The target is a DUF4376 domain-containing protein from the Rhizobium/Agrobacterium group. Its site centres on a strand near the N-terminus, the loop that follows it and a pair of phenylalanines on a nearby helix.

Target sequence: MNVYYVQRRDGKIVSVSPLPQEGFDDIAVPIDDPELVTFFNPPGPDPATLKQQLRASIDIAAETERLKYITGGSGQAMPYQQKSDEAKRYLAAIEASEALELSSFPLLAAEVGITAPTIGEVANVIYAAFTQWQVIGGAIEAVRLGTKAAIEIAVTVAEAETAAAAASWPNA

Starting minibinder, 76 residues: NNNPSERRIRITATPHKDGSITVEMYVSSRAAIILMEAVVEFYYHADDKAEVRLPSKEAYEEFVRIARGLGFEVIR

Co-folded model of the target and the binder:
């Protein structure tokens, strides 16, 4: 009969070894002992716990996809949002033939001579990147929400895992 | 249970100053049972982590050879 030496934590088996080990129980447990059988063949997570884990993994995956499409910097959302707001205001003011105060566009002005030679060209570059990000970001969010909804309505573990695996992120 | 990934073992070996080597891996319970039949200084944990404590580099190479002989693809 094969036996294992076991280590317990809070009364439950957490580790096994074929030989006596320091900090393990002195008496070996037979391989057919129900506690050891359960340790080697644990029940799967209940469906509610699995769905929660799967939904969390989808949120992480969506954030990973967003990081692939970050434009205009180090991936900091706040500076990118402020730049796109400046670019939109600048272009709207030009289209409306409004007088412009360059002190109102400090983020655009900081990129003149770097991103493009003029503030108008800088605004166009930033607005084009923002528009592209809006399209891609919307597609990522649609996948995130749709996948989480499909996981939520799944009845079985297999259905939930299939729903999570069906997530199709925009990438080419 | 014939999932091909259950036959592939990625190991991490940590040498120590006394010449011993600790090998860590992430394995299914089925793989752990097979390895524990052949390798006696083996520990298998509830989180599917496993480790083997080997006295030398020669013992480490023997462990890799034994695991491959049991049908595992060992990735170093």
């Amino acid at each position: 009969m094969n036996v294992y030496y076991v280590q317990r934590r809070d009364g439950k088996i957490v580790s096994v070894s074929p030989l006596p080990q320091e900090g393990f129980d002195d008496i070996a447990v037979p391989i057919d002992d129900p506690e050891l059988v359960t340790f080697f063949n644990p029940p799967g997570p209940d469906p509610a716990t699995l769905k929660q884990q799967l939904r969390a993994s989808i949120d992480i995956a969506a954030e990973t996809e967003r990081l692939k499409y970050i434009t205009g910097g180090s991936g900091q959302a706040m500076p990118y949002q402020q730049k796109s707001d400046e670019a939109k205001r600048y272009l709207a003011a030009i289209e409306a033939s409004e007088a412009l105060e360059l002190s109102s566009f400090p983020l655009l002005a900081a990129e003149v001579g770097i991103t493009a030679p003029t503030i108008g060209e800088v605004a166009n570059v930033i607005y084009a990147a923002f528009t592209q990000w809006q399209v891609i970001g919307g597609a990522i969010e649609a996948v995130r929400l749709g996948t989480k909804a499909a996981i939520e309505i799944a009845v079985t573990v297999a259905e939930a895992e299939t729903a999570a695996a069906a997530a199709s992120w925009p990438n080419a | 249970n014939n999932n091909p990934s259950e036959r592939r073992i990625r190991i991490t070996a940590t040498p120590h100053k006394d010449g011993s080597i600790t090998v860590e891996m992430y394995v299914s319970s089925r793989a752990a049972i097979i390895l524990m039949e052949a390798v006696v200084e083996f520990y298998y944990h509830a989180d599917d982590k496993a480790e083997v404590r080997l006295p030398s580099k020669e013992a480490y190479e023997e462990f890799v050879r034994i695991a491959r002989g049991l049908g595992f693809e060992v990735i170093r």

All structures and all gains or losses in binding are computed, and none has been checked by experiment. At the start, binder helix 1 rests against target F40, while binder residues 42 to 46 run along the target strand, making backbone hydrogen bonds to V14, V16 and S17. Each mutant carries one binder substitution and is compared with the baseline, the best design up to that point.

The Y44->A mutant ranks far lower than the start. In strand 3, the tyrosine pairs its backbone with target V16 and lies against V16, F39 and F40. Alanine can offer the same backbone bond, yet no reliable binding pose emerges, suggesting that the side chain's hydrophobic contact matters.

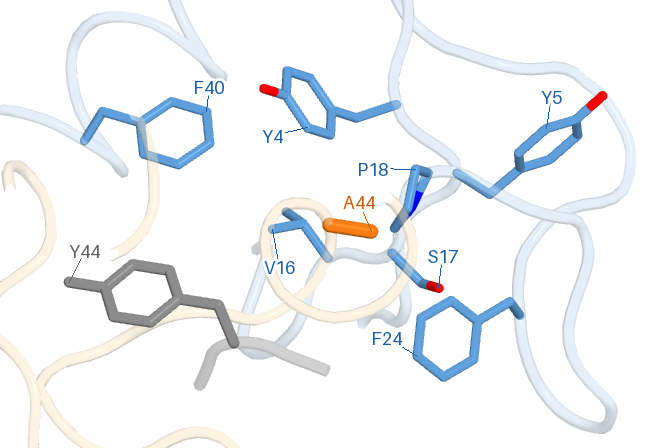
Y44->A laid onto the earlier pose, with the old side chain gray, the new one orange and target residues, including V16 and F40, blue. Throughout, dashed lines are the polar contacts of just the one model drawn; the text goes by what most predictions agree on, which may be fewer bonds.

With S29->I in helix 1, the design is a much poorer predicted binder. Serine touches target F40 and hydrogen-bonds to its backbone. Isoleucine has no hydroxyl and adds branched bulk, either of which could explain why the mutant cannot be placed with confidence.

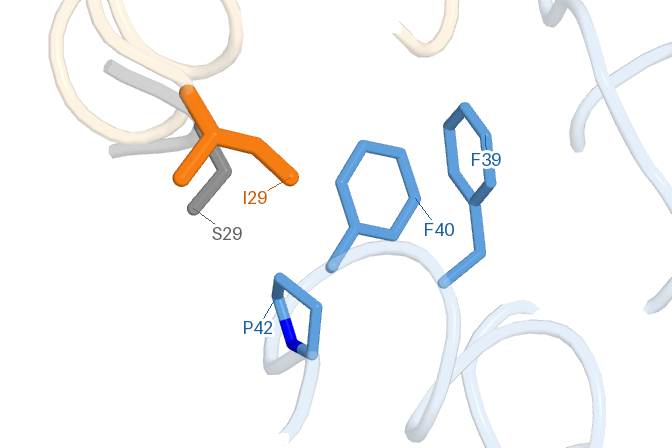
S29->I beside target F39, F40 and P42.

I33->W, one turn along the helix, scores far below the baseline. Isoleucine sits against target F40, whereas the tryptophan mutant has no dependable pose. The indole may be too large for the space between the helix and the target.

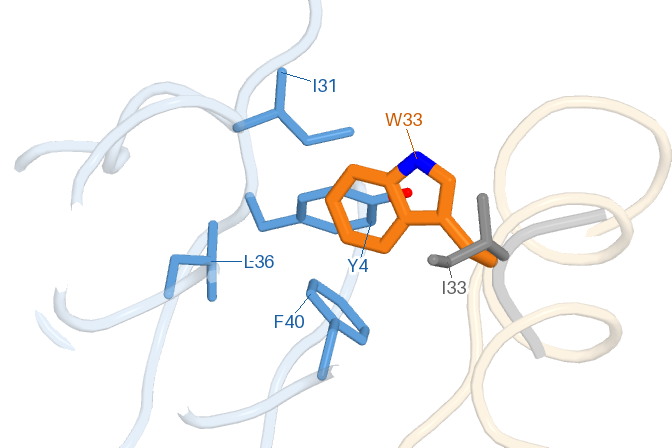
I33->W laid onto the earlier pose, with target Y4, I31, L36 and F40.

The loop substitution E41->H is inferior by the score. Glutamate only grazes target L19 and Q21, but with histidine the binder's placement becomes uncertain. Such light contacts do not explain the loss.

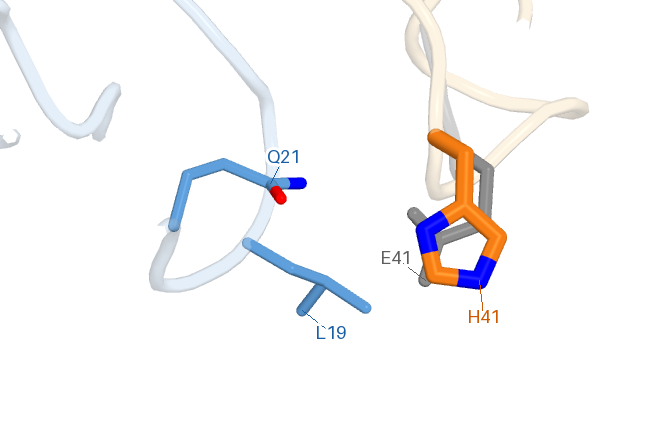
E41->H with target L19 and Q21.

The modelled interface deteriorates sharply with A46->S. This loop alanine nestles against target V14 and shares a backbone hydrogen bond with it. Serine yields no well-defined complex, perhaps because a hydroxyl is costly to bury in a close, nonpolar contact.

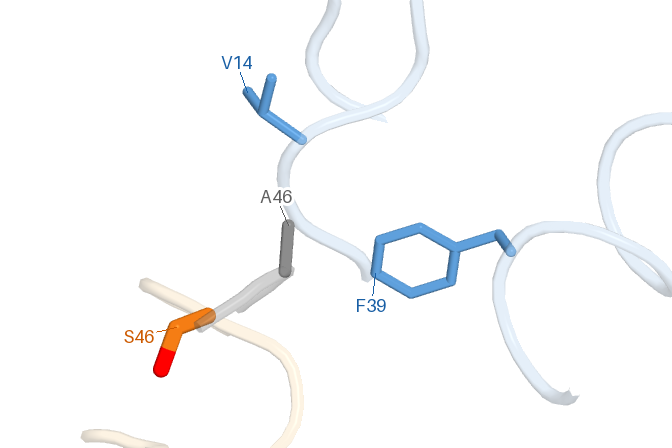
A46->S laid onto the earlier pose, near target V14 and F39.

V39->W ranks far lower. Valine, in the loop after helix 1, makes only marginal contact with target P18, and the mutant has no reliable pose. Little direct contact is at stake, so the large ring may instead disturb the binder's own loop.

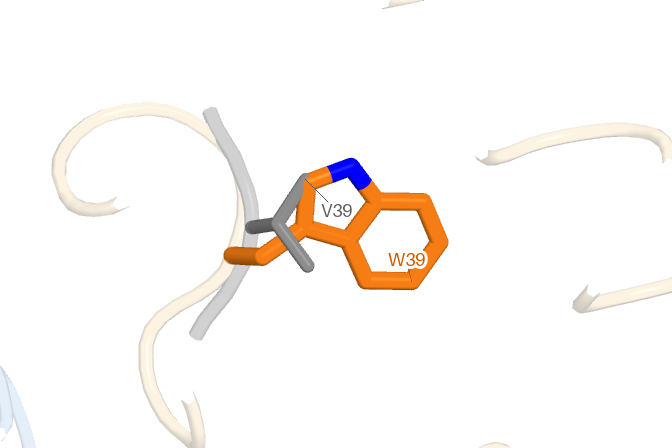
V39->W laid onto the earlier pose, with no target residue close enough to draw.

V40->P gives a better predicted binder and becomes the baseline. Valine contacts only target L19, while proline reaches both P18 and L19. Binder E41 now rests on L19 and makes a backbone hydrogen bond to target Q21, and binder Y43 gains contact with target S17 but loses its hydrogen bond to Q21. Proline restricts the backbone and plausibly holds this loop in a shape that suits the target's.

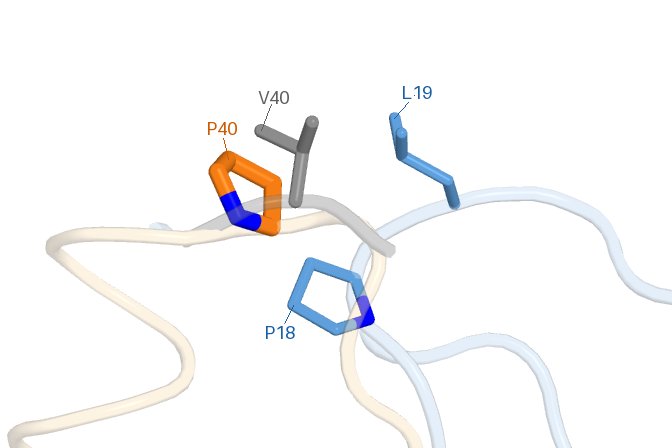
V40->P against target P18 and L19.

D48->G, in strand 4, scores above the new baseline and is also carried forward. Neither residue has a lasting contact with the target. Elsewhere, binder E41 loses its bond to target Q21, and binder Y44 and H45 lose their packing against target V16 and S15, respectively. These losses do not account for the gain; removing a charge or freeing the backbone may act indirectly.

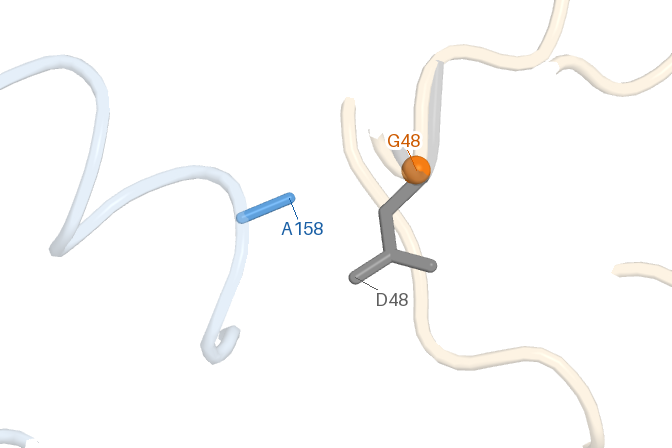
D48->G near target A158, with the old binder laid onto the new pose.

The Y44->F mutant ranks about level with the baseline, so tyrosine stays. Phenylalanine keeps the backbone bond to target V16 and the contacts with F39 and F40, and adds packing against V16. The hydroxyl appears dispensable when the ring remains.

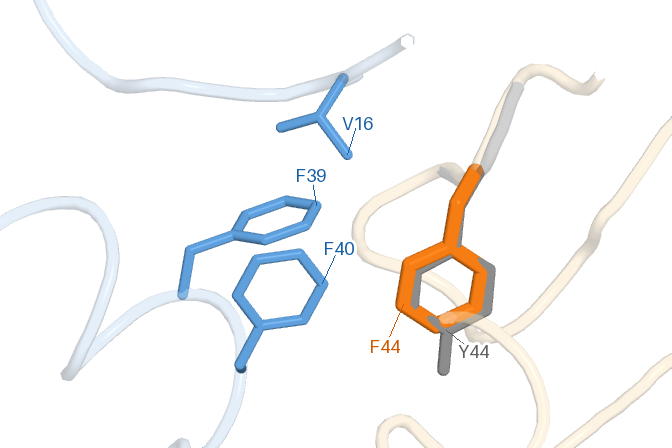
Y44->F among target V16, F39 and F40, with the old binder laid onto the new pose.

I33->M leaves the score essentially unchanged and is not kept. Both side chains lean on target F40. Given the tryptophan result, this position seems to accept a medium-sized hydrophobic residue, branched or not, more readily than a large rigid one.

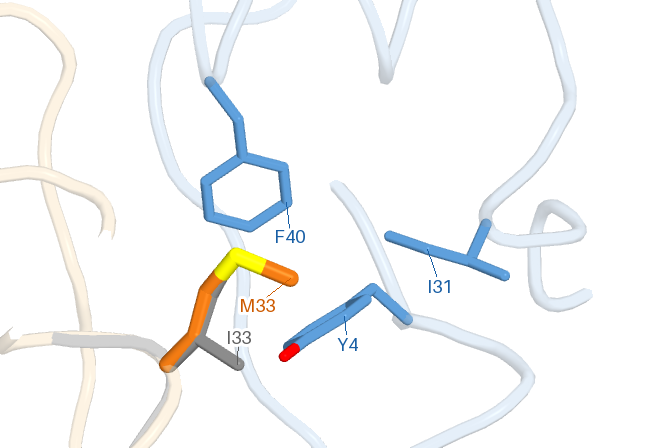
I33->M near target Y4, I31 and F40, with the old binder laid onto the new pose.

Y44->T is far inferior by the score. Threonine preserves the backbone bond to target V16 and still touches F39, but no longer reaches F40. Binder E41 regains its bond to target Q21, evidently without compensating. Although threonine suits strands, it is probably too short to cover both phenylalanines.

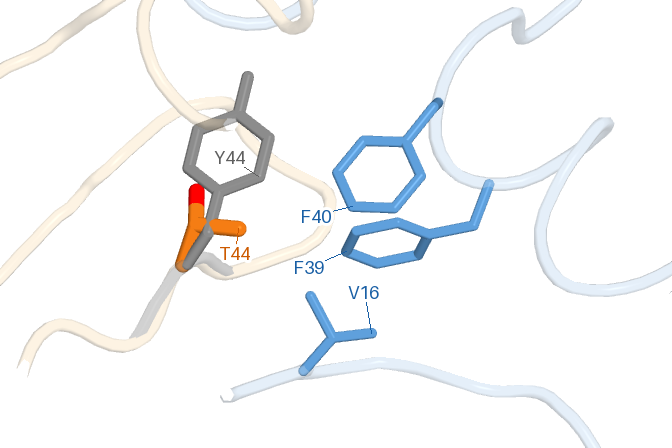
Y44->T beside target V16, F39 and F40, with the old binder laid onto the new pose.

D47->Q makes a poorer predicted binder. Neither aspartate nor glutamine engages the target consistently from this loop position, so the contacts at this stage offer no explanation. The negative charge or shorter side chain of aspartate may be useful.

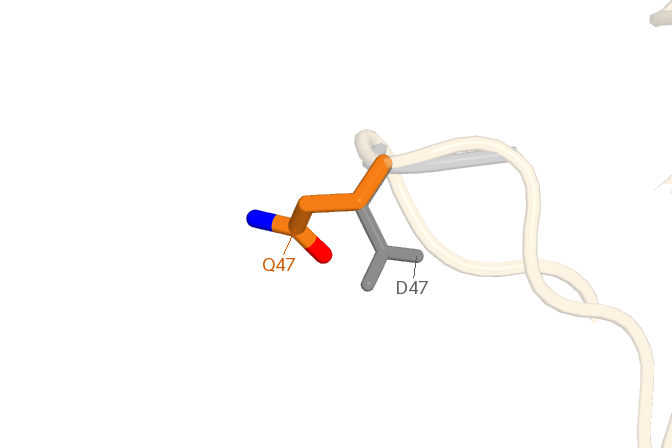
D47->Q, with no target residue within drawing distance.

G48->L scores on a par with the baseline, which keeps glycine. Leucine likewise forms no persistent target contact. Since such different residues fare alike, the earlier gain here more likely reflects the removal of aspartate than the flexibility of glycine.

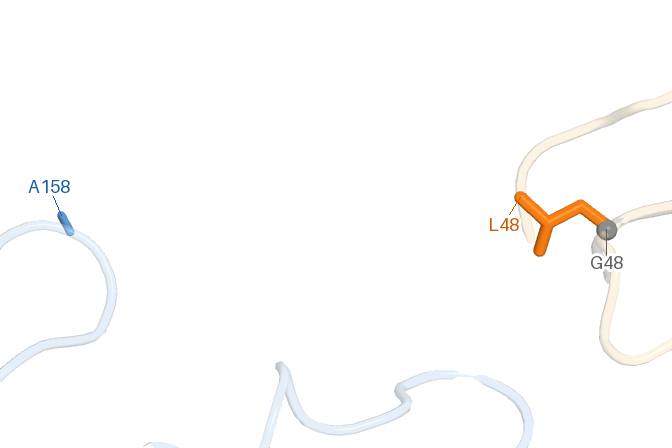
G48->L near target A158.

With E37->D in helix 1, the ranking holds steady and glutamate is retained. Its hydrogen bond to target N2, present at the start, is already absent from this baseline, and aspartate only brushes target M1. Neither acid appears to contribute much directly.

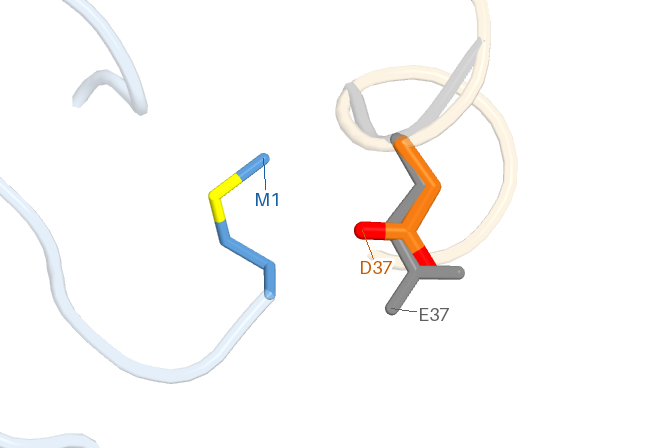
E37->D beside target M1, with the old binder laid onto the new pose.

The modelled interface improves with Y43->I in strand 3, and this mutant becomes the baseline. Tyrosine lies against target S17 and Q21, whereas isoleucine meets Q21 and F24, and binder E41 recovers its backbone bond to Q21. A compact, beta-branched side chain favors strand geometry and may fit better beside the F24 ring.

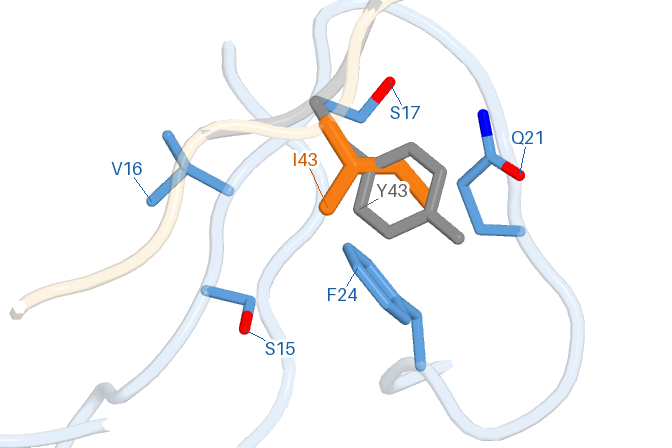
Y43->I near target S17, Q21 and F24, with the old binder laid onto the new pose.

I43->F ranks lower. Phenylalanine still contacts target Q21 and F24, but the bond from binder E41 to Q21 disappears again. Both aromatic residues therefore trail isoleucine, possibly because a ring here shifts the neighbouring loop.

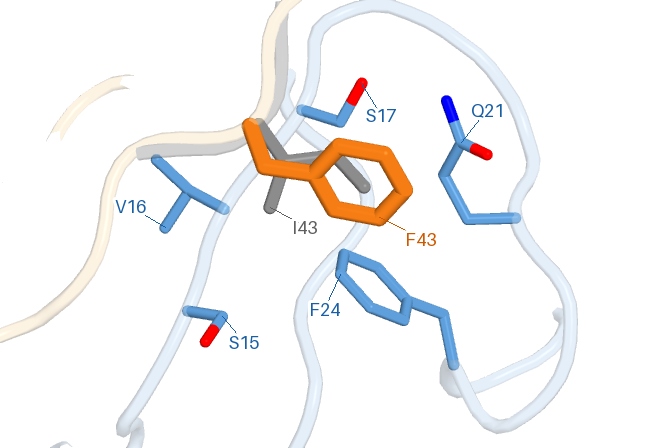
I43->F with target S15, V16, S17, Q21 and F24.

S28->G, just before helix 1, is a comparable predicted binder and is not adopted. Serine has a glancing contact with target D46, and glycine has none that persists. This serine seems to matter little at the interface.

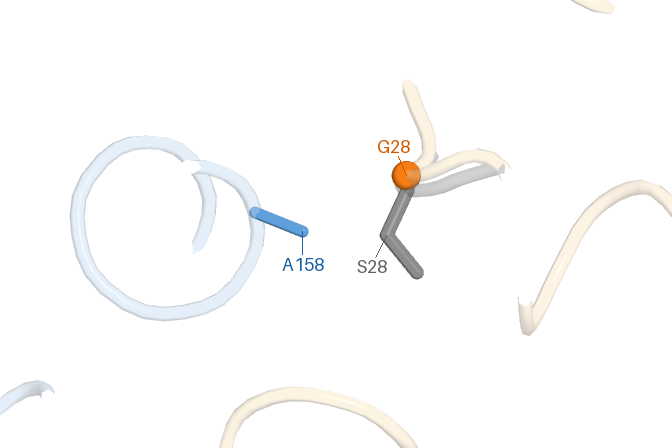
S28->G near target A158.

Y44->Q scores below the baseline. Tyrosine in this background touches target V16, F39 and F40, while glutamine keeps only the F39 contact and the backbone bond to V16. Binder E41 also loses its packing against target L19, as does binder I43 against target F24. A flexible polar chain appears to be a poor replacement for a ring on this hydrophobic patch.

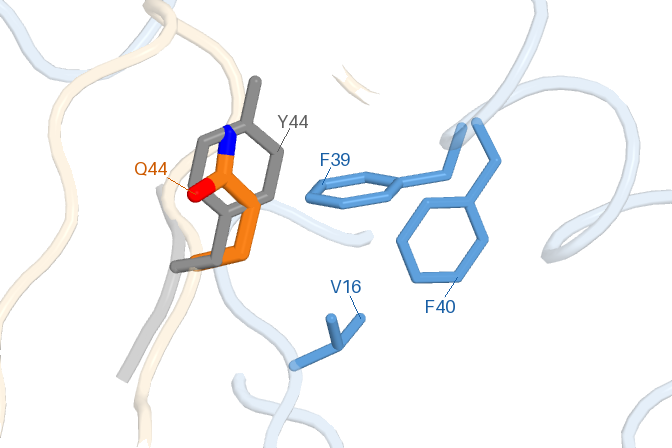
Y44->Q with target V16, F39 and F40.

The best design combines V40->P, D48->G and Y43->I. It ranks far higher than the start, and its interface is predicted with confidence.

Final sequence: NNNPSERRIRITATPHKDGSITVEMYVSSRAAIILMEAVPEFIYHADGKAEVRLPSKEAYEEFVRIARGLGFEVIR

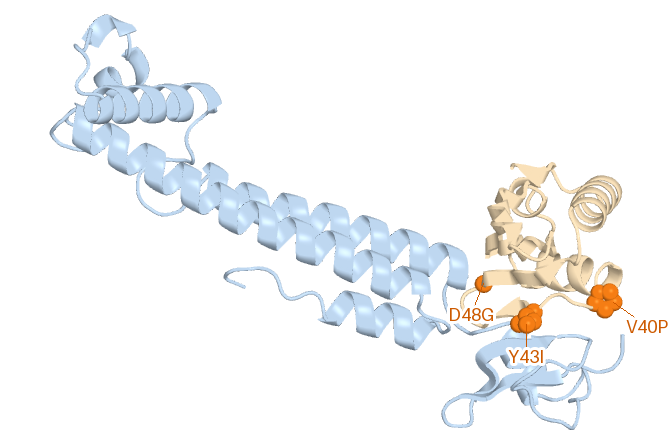
The whole final complex, with the target pale blue, the binder pale orange and side chains that differ from the start as orange spheres.

The predictions favor a binder that pairs with the target strand and covers the adjacent hydrophobic surface. Binder F42, Y44 and A46 make backbone hydrogen bonds to target S17, V16 and V14, respectively, and binder H45 bonds to target S15. Position 44 does best with tyrosine or phenylalanine spanning target F39 and F40. Helix 1 meets F40 through a small hydrogen-bonding serine at 29, isoleucine or methionine at 33, and M36, which also covers target Y4, V16 and P18 but was not varied. Along the target loop, the favored binder residues are proline at 40 against P18 and L19, glutamate at 41, and isoleucine at 43 against Q21 and F24.

Beyond the strand, the predictions favor alanine at binder position 46, aspartate at 47 and an uncharged residue, glycine or leucine, at 48. In the final model, binder D47 forms a salt bridge with target K51 and backbone bonds with target A48 and V155, while binder Y26, also unvaried, touches A48 and bonds to target E152. The changes to avoid in the binder, by these predictions, are small or polar nonaromatic residues at 44, tryptophan at 33 or 39, isoleucine at 29, histidine at 41, aromatic rings at 43, serine at 46 and glutamine at 47.